The site on this target, a LuxR C-terminal-related transcriptional regulator from Vibrio sinus, mixes greasy side chains with arginines. Nonpolar surface favors being covered, yet burying a charge without a partner is costly. An arginine poses both problems at once, with a charged tip on a hydrocarbon stem. Which of its needs should a small helical binder meet, and where?

The target sequence is: MSLVNKTKKVRLLVMDEQPLNYHGIKSLLSTFQQIEVIGLVKSGLDACSSYRTYQPDVILIDLQLPGMRGIDVIKTILSRWPNTIFLCHTAIFEEYKIIEAMSAGAKGYILKTSSPSVILEALHSVLKNKRFIDPSVKLNAVTTTSLRQALRPSGLTPREIQILKLISEGFKNKQIADLLTISLKTVQTHRLNLMKKLEAHNAAQLVHWARRIGLH

The starting 70-residue minibinder is: MLSEEEKQKFIEYASSTLRDFKKKLDENPSEDLELDMAIFLYDAAEIMIKLDFSEDQLDEVFDVYDEAMQ

The predicted pose of the binder on its target:
Amino acid sequence: MSLVNKTKKVRLLVMDEQPLNYHGIKSLLSTFQQIEVIGLVKSGLDACSSYRTYQPDVILIDLQLPGMRGIDVIKTILSRWPNTIFLCHTAIFEEYKIIEAMSAGAKGYILKTSSPSVILEALHSVLKNKRFIDPSVKLNAVTTTSLRQALRPSGLTPREIQILKLISEGFKNKQIADLLTISLKTVQTHRLNLMKKLEAHNAAQLVHWARRIGLH
Amino acid sequence: MLSEEEKQKFIEYASSTLRDFKKKLDENPSEDLELDMAIFLYDAAEIMIKLDFSEDQLDEVFDVYDEAMQ
């Protein structure tokens, strides 16, 4: 008496502060044998530990996640697990945020105002390794004015650039302190400020930044 | 510190890349290619802003994008 075929399911993790959204996703996907909703993460601070626990194939993420910005969650997880599929599901509709998410490595972006059928279409596309943008979005509406305003963080100081370069060349904090004739504590302070300005959360992201901007 | 010469090389790279996107889009319009172009502009702008390029230098690259998307 074995009438049930067992198939490997896609493991979907939801990262969203609001349990109502999680329950809506579970209800939407409840009749689909191919996809299992395996958990809920309500804070960006729990993202990496939850990734290890749940071992997801796909993450459906709200960019307005507390604790750590959703964009930074995407960057952090992809720096460690680059094959992870991120699908954004969020109320944020500004085109520059969509571009920011896709630049961070998201495979898709869905507006919470769209019908549930759009989620199913997006899942179908991203599981085939195709990018998906909510059909209601017009990418030609991206303006340089909105990008300029969105990207105006403070620049790095000359000392921070020096330290970033030395980090990328493999020098340890004590070696940097000796080379620059400053205290170890001062190196650590510059490193923290550098990490804040670049929105970097680990040393690997700092090395990535140095390579991205041509410091060798 | 990035020299003005190094900044100018980056501006030329970014501008040339955006013009290559425009050429490809004129030959074969594609939403996926438009997305790639917008992502590239975002990445280039982030570099220029964080490395303290002047407003005129930003305008040079943004004007290439704006012209291409007209």

All structures and effects on binding described here come from computer prediction, not from laboratory measurement. Each mutant is compared with the baseline, the best design so far. Edits always refer to the binder, whose second and third helices face the target.

Should the L35M mutant be considered a predicted downgrade from the starting design? Result: Yes, a downgrade. Leu35, in helix 2, rests against the target's Met102, Arg131 and Leu139, and with methionine the complex cannot be placed reliably. Both side chains are hydrophobic, so leucine's branched shape probably matters.

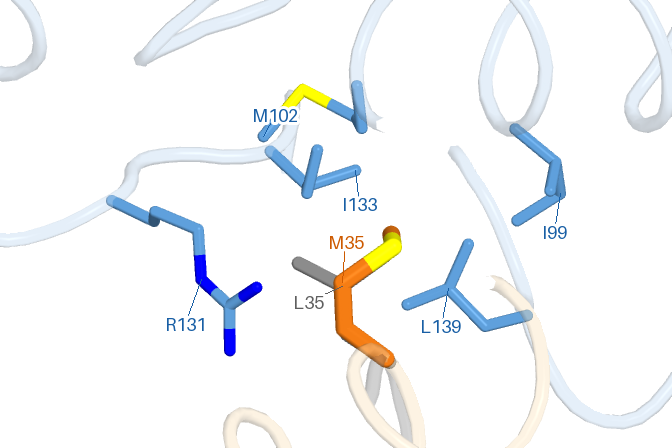
L35M near the target's Met102, Arg131 and Leu139, with the old side chain gray, the new one orange and target residues blue. Only one of the repeated predictions is pictured each time, with dashes for its possible hydrogen bonds; the text goes by what most predictions agree on, which may be fewer bonds.

Is D43Q a neutral change as far as predicted binding goes? Result: Yes, neutral. Asp43 in helix 2 hydrogen-bonds to the target's Ser103, and glutamine does the same. A hydroxyl can pair with either an acid or an amide, so the charge seems dispensable. The baseline keeps Asp43.

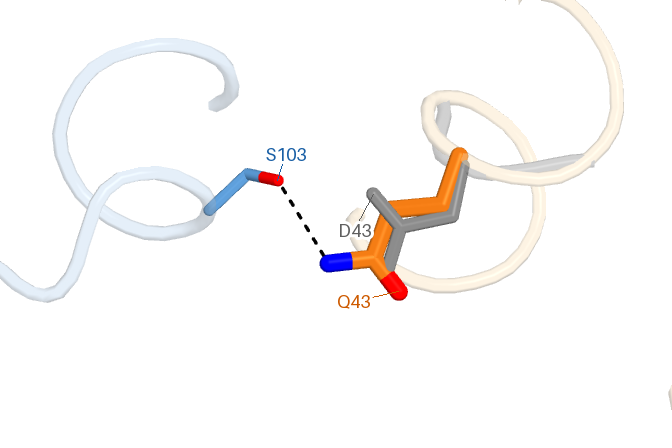
D43Q beside the target's Ser103, with the old binder laid onto the new pose.

True or false: E55Y strengthens predicted binding. Result: True, it improves. Glu55 in helix 3 forms salt bridges with the target's Arg148 and Arg152. Tyrosine instead lies against Leu151, Arg152, Pro153, Arg212 and Ile213 and hydrogen-bonds to the Leu151 backbone, while the binder shifts. A ring that covers nonpolar surface and also offers a hydroxyl apparently outweighs the ion pairs. Tyr55 joins the baseline.

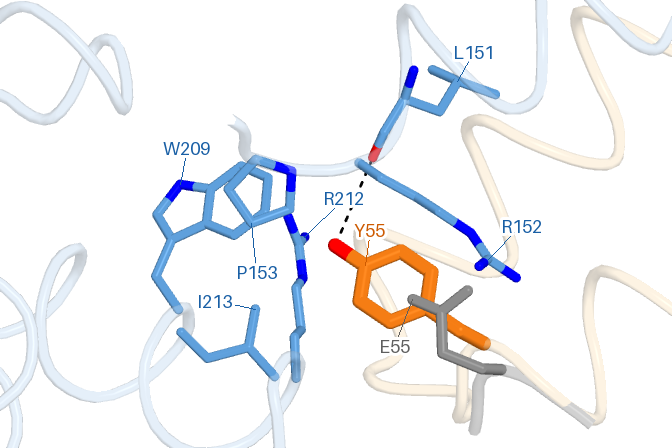
E55Y among the target's Leu151, Arg152, Pro153, Arg212 and Ile213, with the old binder laid onto the new pose.

Does the model rate the mutant with E31D, E34R and F62M a downgrade? Result: No, an upgrade. In helix 2, neither glutamate has a steady partner, whereas Asp31 reaches the target's Leu139 and Arg34 reaches Leu139 and Asn140. In helix 3, Met62 keeps phenylalanine's contacts with Thr144, Leu147 and Arg148. Covering the target's loop may help, but no edit is tested alone. All three are carried forward.

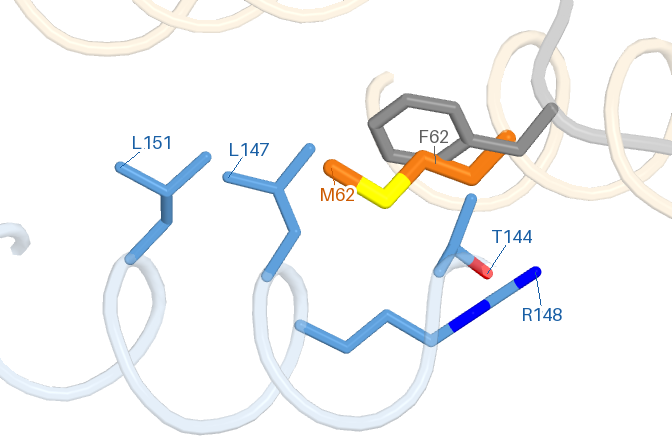
F62M against the target's Thr144, Leu147 and Arg148.

Is Q70N expected to be neutral for binding? Result: Yes, neutral. Neither amide makes lasting contact with the target from the binder's C-terminus, so shortening the side chain has little to disturb. Gln70 stays.

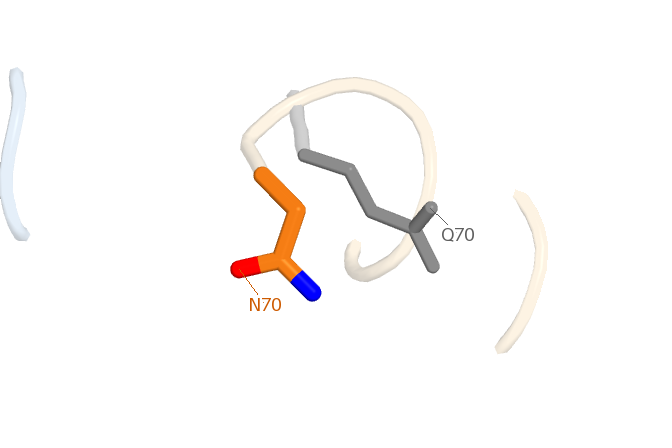
Q70N, with no target residue close enough to draw.

True or false: I49V tightens binding in the model. Result: False; it is essentially unchanged. Ile49 in helix 2 leans on the target's Leu151, and the smaller valine still reaches it. Either branched hydrophobe seems adequate, and Ile49 remains.

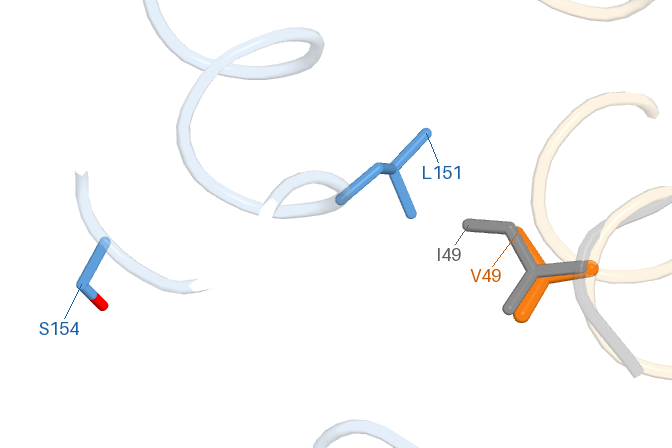
I49V near the target's Leu151 and Ser154.

Would Y42S, D43E and D59S together be a predicted step down? Result: Yes, a large one. Tyr42 in helix 2 spans the target's Ile99, Glu100, Ser103 and Leu147 and hydrogen-bonds to Glu100; serine only grazes Ile99. Ser59 in helix 3 gives up aspartate's salt bridges to Arg148 and Arg152, while Glu43 keeps the bond to Ser103. The binder shifts. The two serines are the likelier culprits, since both leave target surface uncovered.

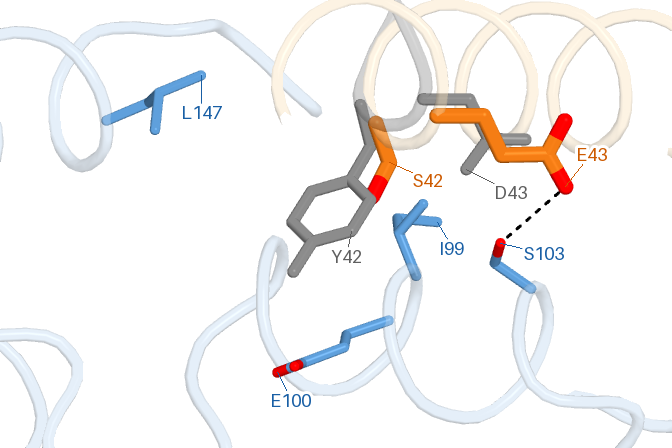
Y42S and D43E with the target's Ile99, Glu100, Ser103 and Leu147.

Is the combination of L35Q, E46I and D59E neutral for modelled binding? Result: No, it is severely detrimental. No dependable complex emerges, so the new contacts cannot be read. Glu46 in helix 2 has no steady partner to lose, and Glu59 retains aspartate's charge. Suspicion falls on polar glutamine replacing Leu35 against the target's Met102, Arg131 and Ile133, though this mutant cannot isolate it.

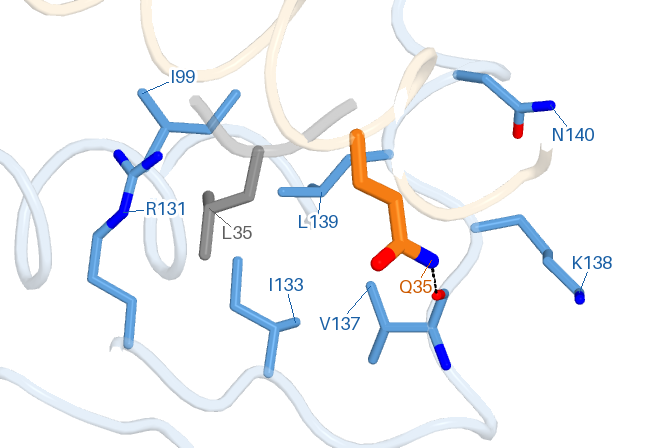
L35Q near the target's Ile99, Arg131, Ile133 and Leu139.

True or false: D31A, A38G and M69F together improve predicted binding. Result: False; it gets weaker. Ala31 lets go of the target's Leu139, and Phe69 in helix 3 loses methionine's contact with Asn140. Gly38 lacks the methyl group that meets Ile99, and glycine also tends to loosen helices. Each edit removes some contact, so the blame may be shared.

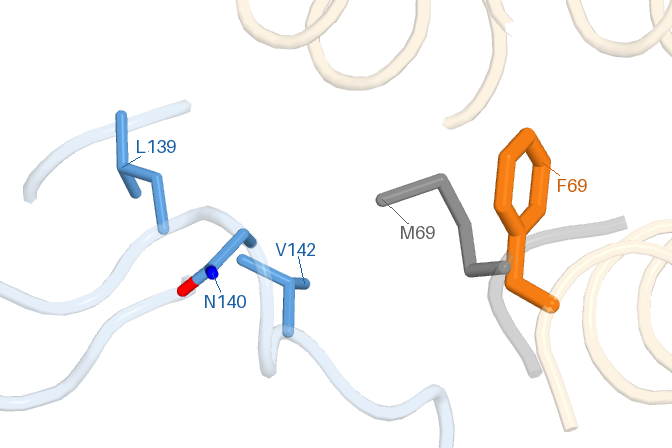
M69F near the target's Leu139, Asn140 and Val142.

Should the mutant with Y55W, D59R and Y65M count as a computed downgrade? Result: Yes, by a wide margin. All three edits lie in helix 3. Trp55 touches the target's Leu151 and Arg152 but loses tyrosine's hydrogen bond to the target backbone. Met65 keeps Thr144 but not Thr143. Arg59 replaces salt bridges with a positive charge close to Arg152, and the binder moves. Repulsion is a plausible cause, alongside the lost contacts.

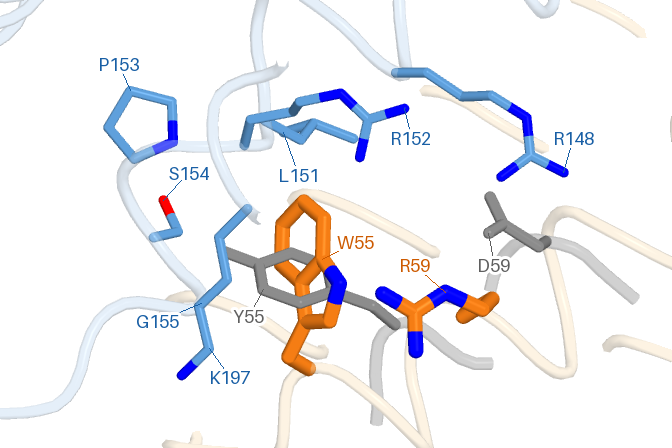
Y55W and D59R near the target's Arg148, Leu151, Arg152 and Pro153.

Do L35D and D66Q leave predicted binding unaffected? Result: No, they are highly detrimental. The model finds no trustworthy arrangement. Asp35 brings a charge to leucine's largely greasy niche. Gln66 in helix 3 replaces an aspartate that hydrogen-bonds to the side chain and backbone of the target's Thr144 and forms a salt bridge with Arg148. Either edit could be responsible.

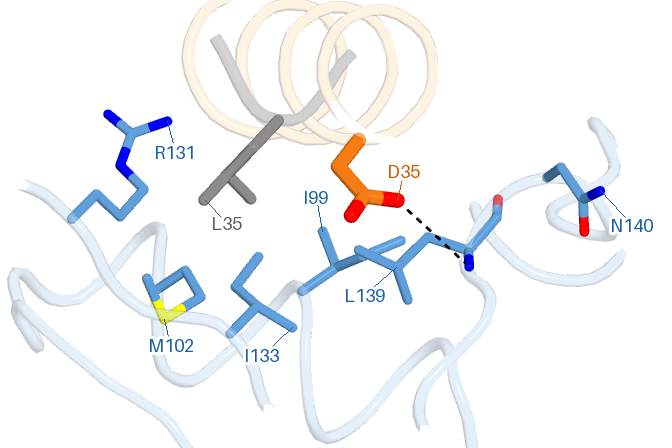
L35D near the target's Met102, Arg131, Ile133 and Leu139.

True or false: D36W is expected to strengthen binding. Result: False; it gets much weaker. Asp36 in helix 2 forms a salt bridge with the target's Arg131, which tryptophan merely brushes. The binder's Asp32 also loses a backbone hydrogen bond to that arginine. This lone edit suggests that Arg131 needs an acidic partner here.

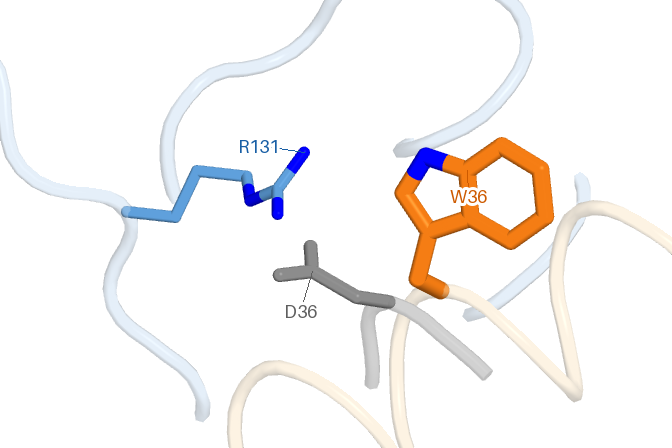
D36W beside the target's Arg131.

Are E46K and D63F together a downgrade in the prediction? Result: Yes, a downgrade. Lys46 reaches the target's Leu151 but brings its charge near Lys75. Phe63 in helix 3 surrenders aspartate's salt bridge to Arg148 and finds no replacement. The binder shifts, and its Tyr42 loses the hydrogen bond to Glu100. Both edits plausibly worsen the charge match.

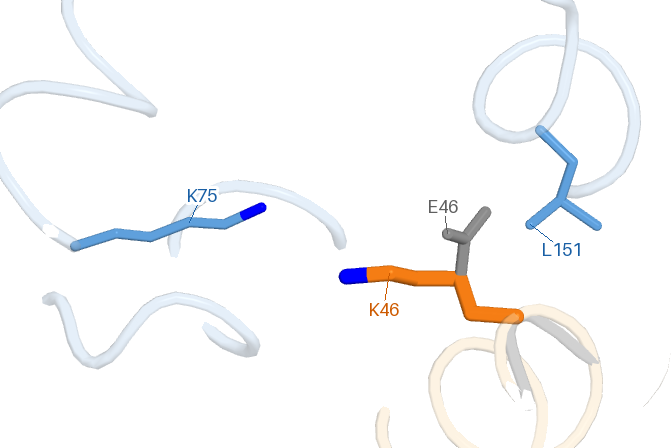
E46K near the target's Lys75 and Leu151, with the old binder laid onto the new pose.

Is Y13W neutral as far as computed binding goes? Result: No, it is beneficial. Position 13 lies in helix 1, where neither ring steadily touches the target. The binder's Ile49 gains a backbone hydrogen bond to the target's Arg212, so an indirect effect is possible, but the contacts do not explain the gain. Trp13 enters the baseline.

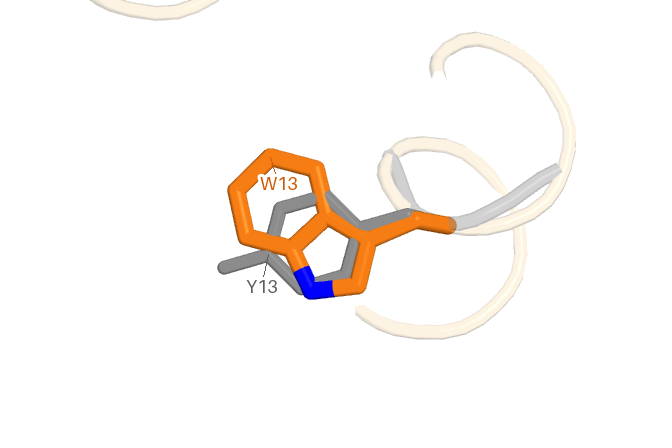
Y13W, with the old binder laid onto the new pose and no target residue near enough to draw.

True or false: D31P with D32N improves binding in the model. Result: False; it weakens greatly. Asn32 keeps the backbone hydrogen bond to the target's Arg131 but cannot form aspartate's salt bridge. Pro31 loses Leu139, and the binder's Arg34 leaves Leu139 and Asn140. The missing charge, proline's constraint on the backbone, or both may be at fault.

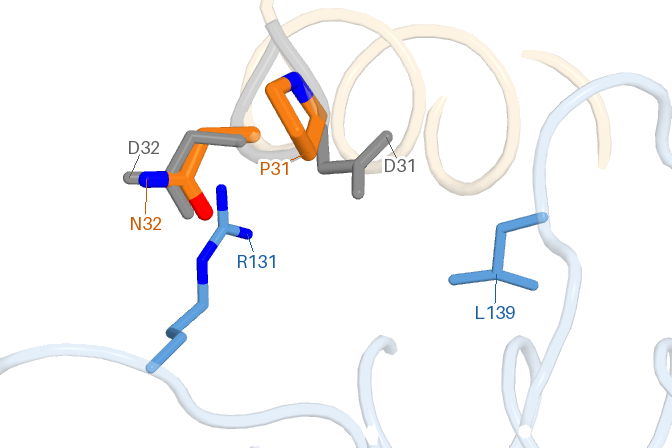
D31P and D32N near the target's Arg131 and Leu139.

Should E46M with D59W be considered a predicted downgrade? Result: No, an upgrade. Met46 settles against the target's Leu151, which glutamate does not hold, and without lysine's charge. Trp59 trades the salt bridges to Arg148 and Arg152 for close packing against both. An indole can lie along arginine side chains, which may explain why the acid can be spared, though the edits are not tested separately. Both are carried forward.

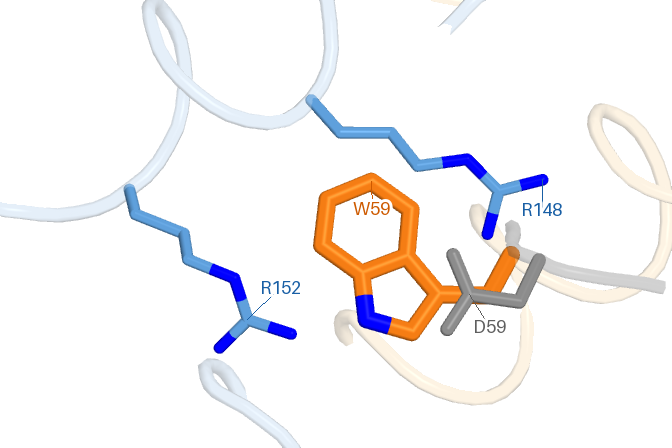
D59W against the target's Arg148 and Arg152.

Is the mutant with L41I, A45P and F53D neutral for predicted binding? Result: No, it is strongly detrimental. Ile41 gains the target's Leu147, but Pro45 and Asp53, a loop residue, lose their predecessors' faint contacts with Leu147 and Arg212. The binder shifts, pulling its Tyr42 off Leu147 and Ile49 off Leu151. Proline within helix 2 may distort it, although the other edits could contribute.

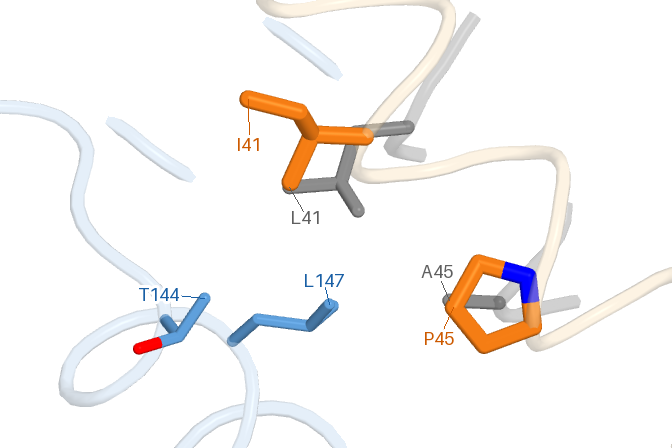
L41I and A45P near the target's Thr144 and Leu147.

True or false: L58F with D66E raises predicted affinity. Result: False; it falls sharply. Phe58 in helix 3 only skims the target's Leu151, as leucine does. Glu66 still hydrogen-bonds to Thr144 but loses the bond to its backbone and the salt bridge to Arg148. The binder moves, and its Trp59 leaves Arg152. Aspartate's shorter reach may be important, or the bulkier Phe58 may disturb the binder's own packing.

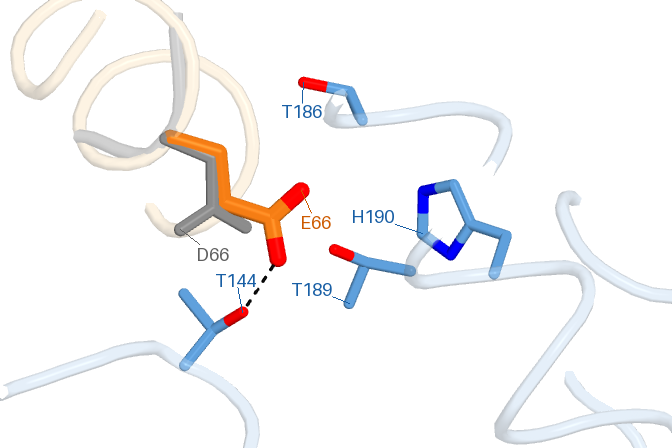
D66E near the target's Thr144, with the old binder laid onto the new pose.

The best design overall carries Y13W, E31D, E34R, E46M, E55Y, D59W and F62M. It is predicted to bind far better than the start, with a confidently modelled interface.

Its sequence is: MLSEEEKQKFIEWASSTLRDFKKKLDENPSDDLRLDMAIFLYDAAMIMIKLDFSYDQLWEVMDVYDEAMQ

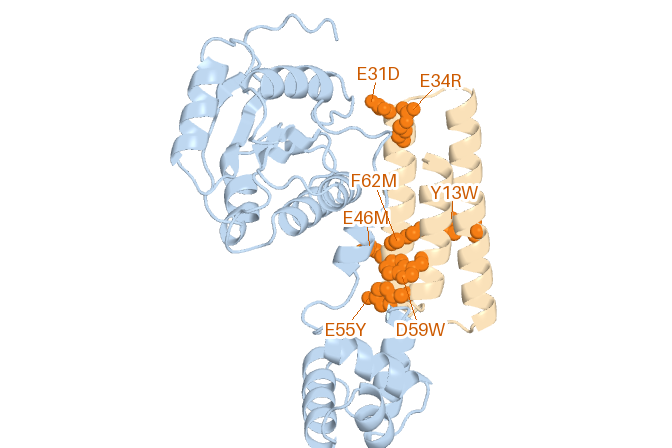
The whole final complex, with the target pale blue, the binder pale orange and side chains that differ from the start as orange spheres.

What does this target want? Along helix 2, the predictions favor leucine at 35 against the target's Met102 and Ile133, with aspartates at 32 and 36 to pair with Arg131. They also favor keeping Ala38 and Tyr42 over the target's Ile99, a hydrogen-bonding group at 43 for Ser103, and hydrophobes at 46 and 49 for Leu151. Asp31 and Arg34 extend the binder over the Leu139 loop.

Along helix 3, they favor tyrosine at 55 and tryptophan at 59, covering the target's surface around Leu151 and Arg152. Met62 and Tyr65 sit against Thr144, while aspartates at 63 and 66 meet the charge of Arg148. An arginine can thus suit an acid at one position and a ring at another. Trp13 is favored too, for unclear reasons.

The predictions discourage replacing Leu35 or Asp36. With less certainty, because those edits come in groups, they also discourage shrinking Tyr42, altering Asp66, placing positive charge at 46 or 59, and putting proline or glycine into helix 2.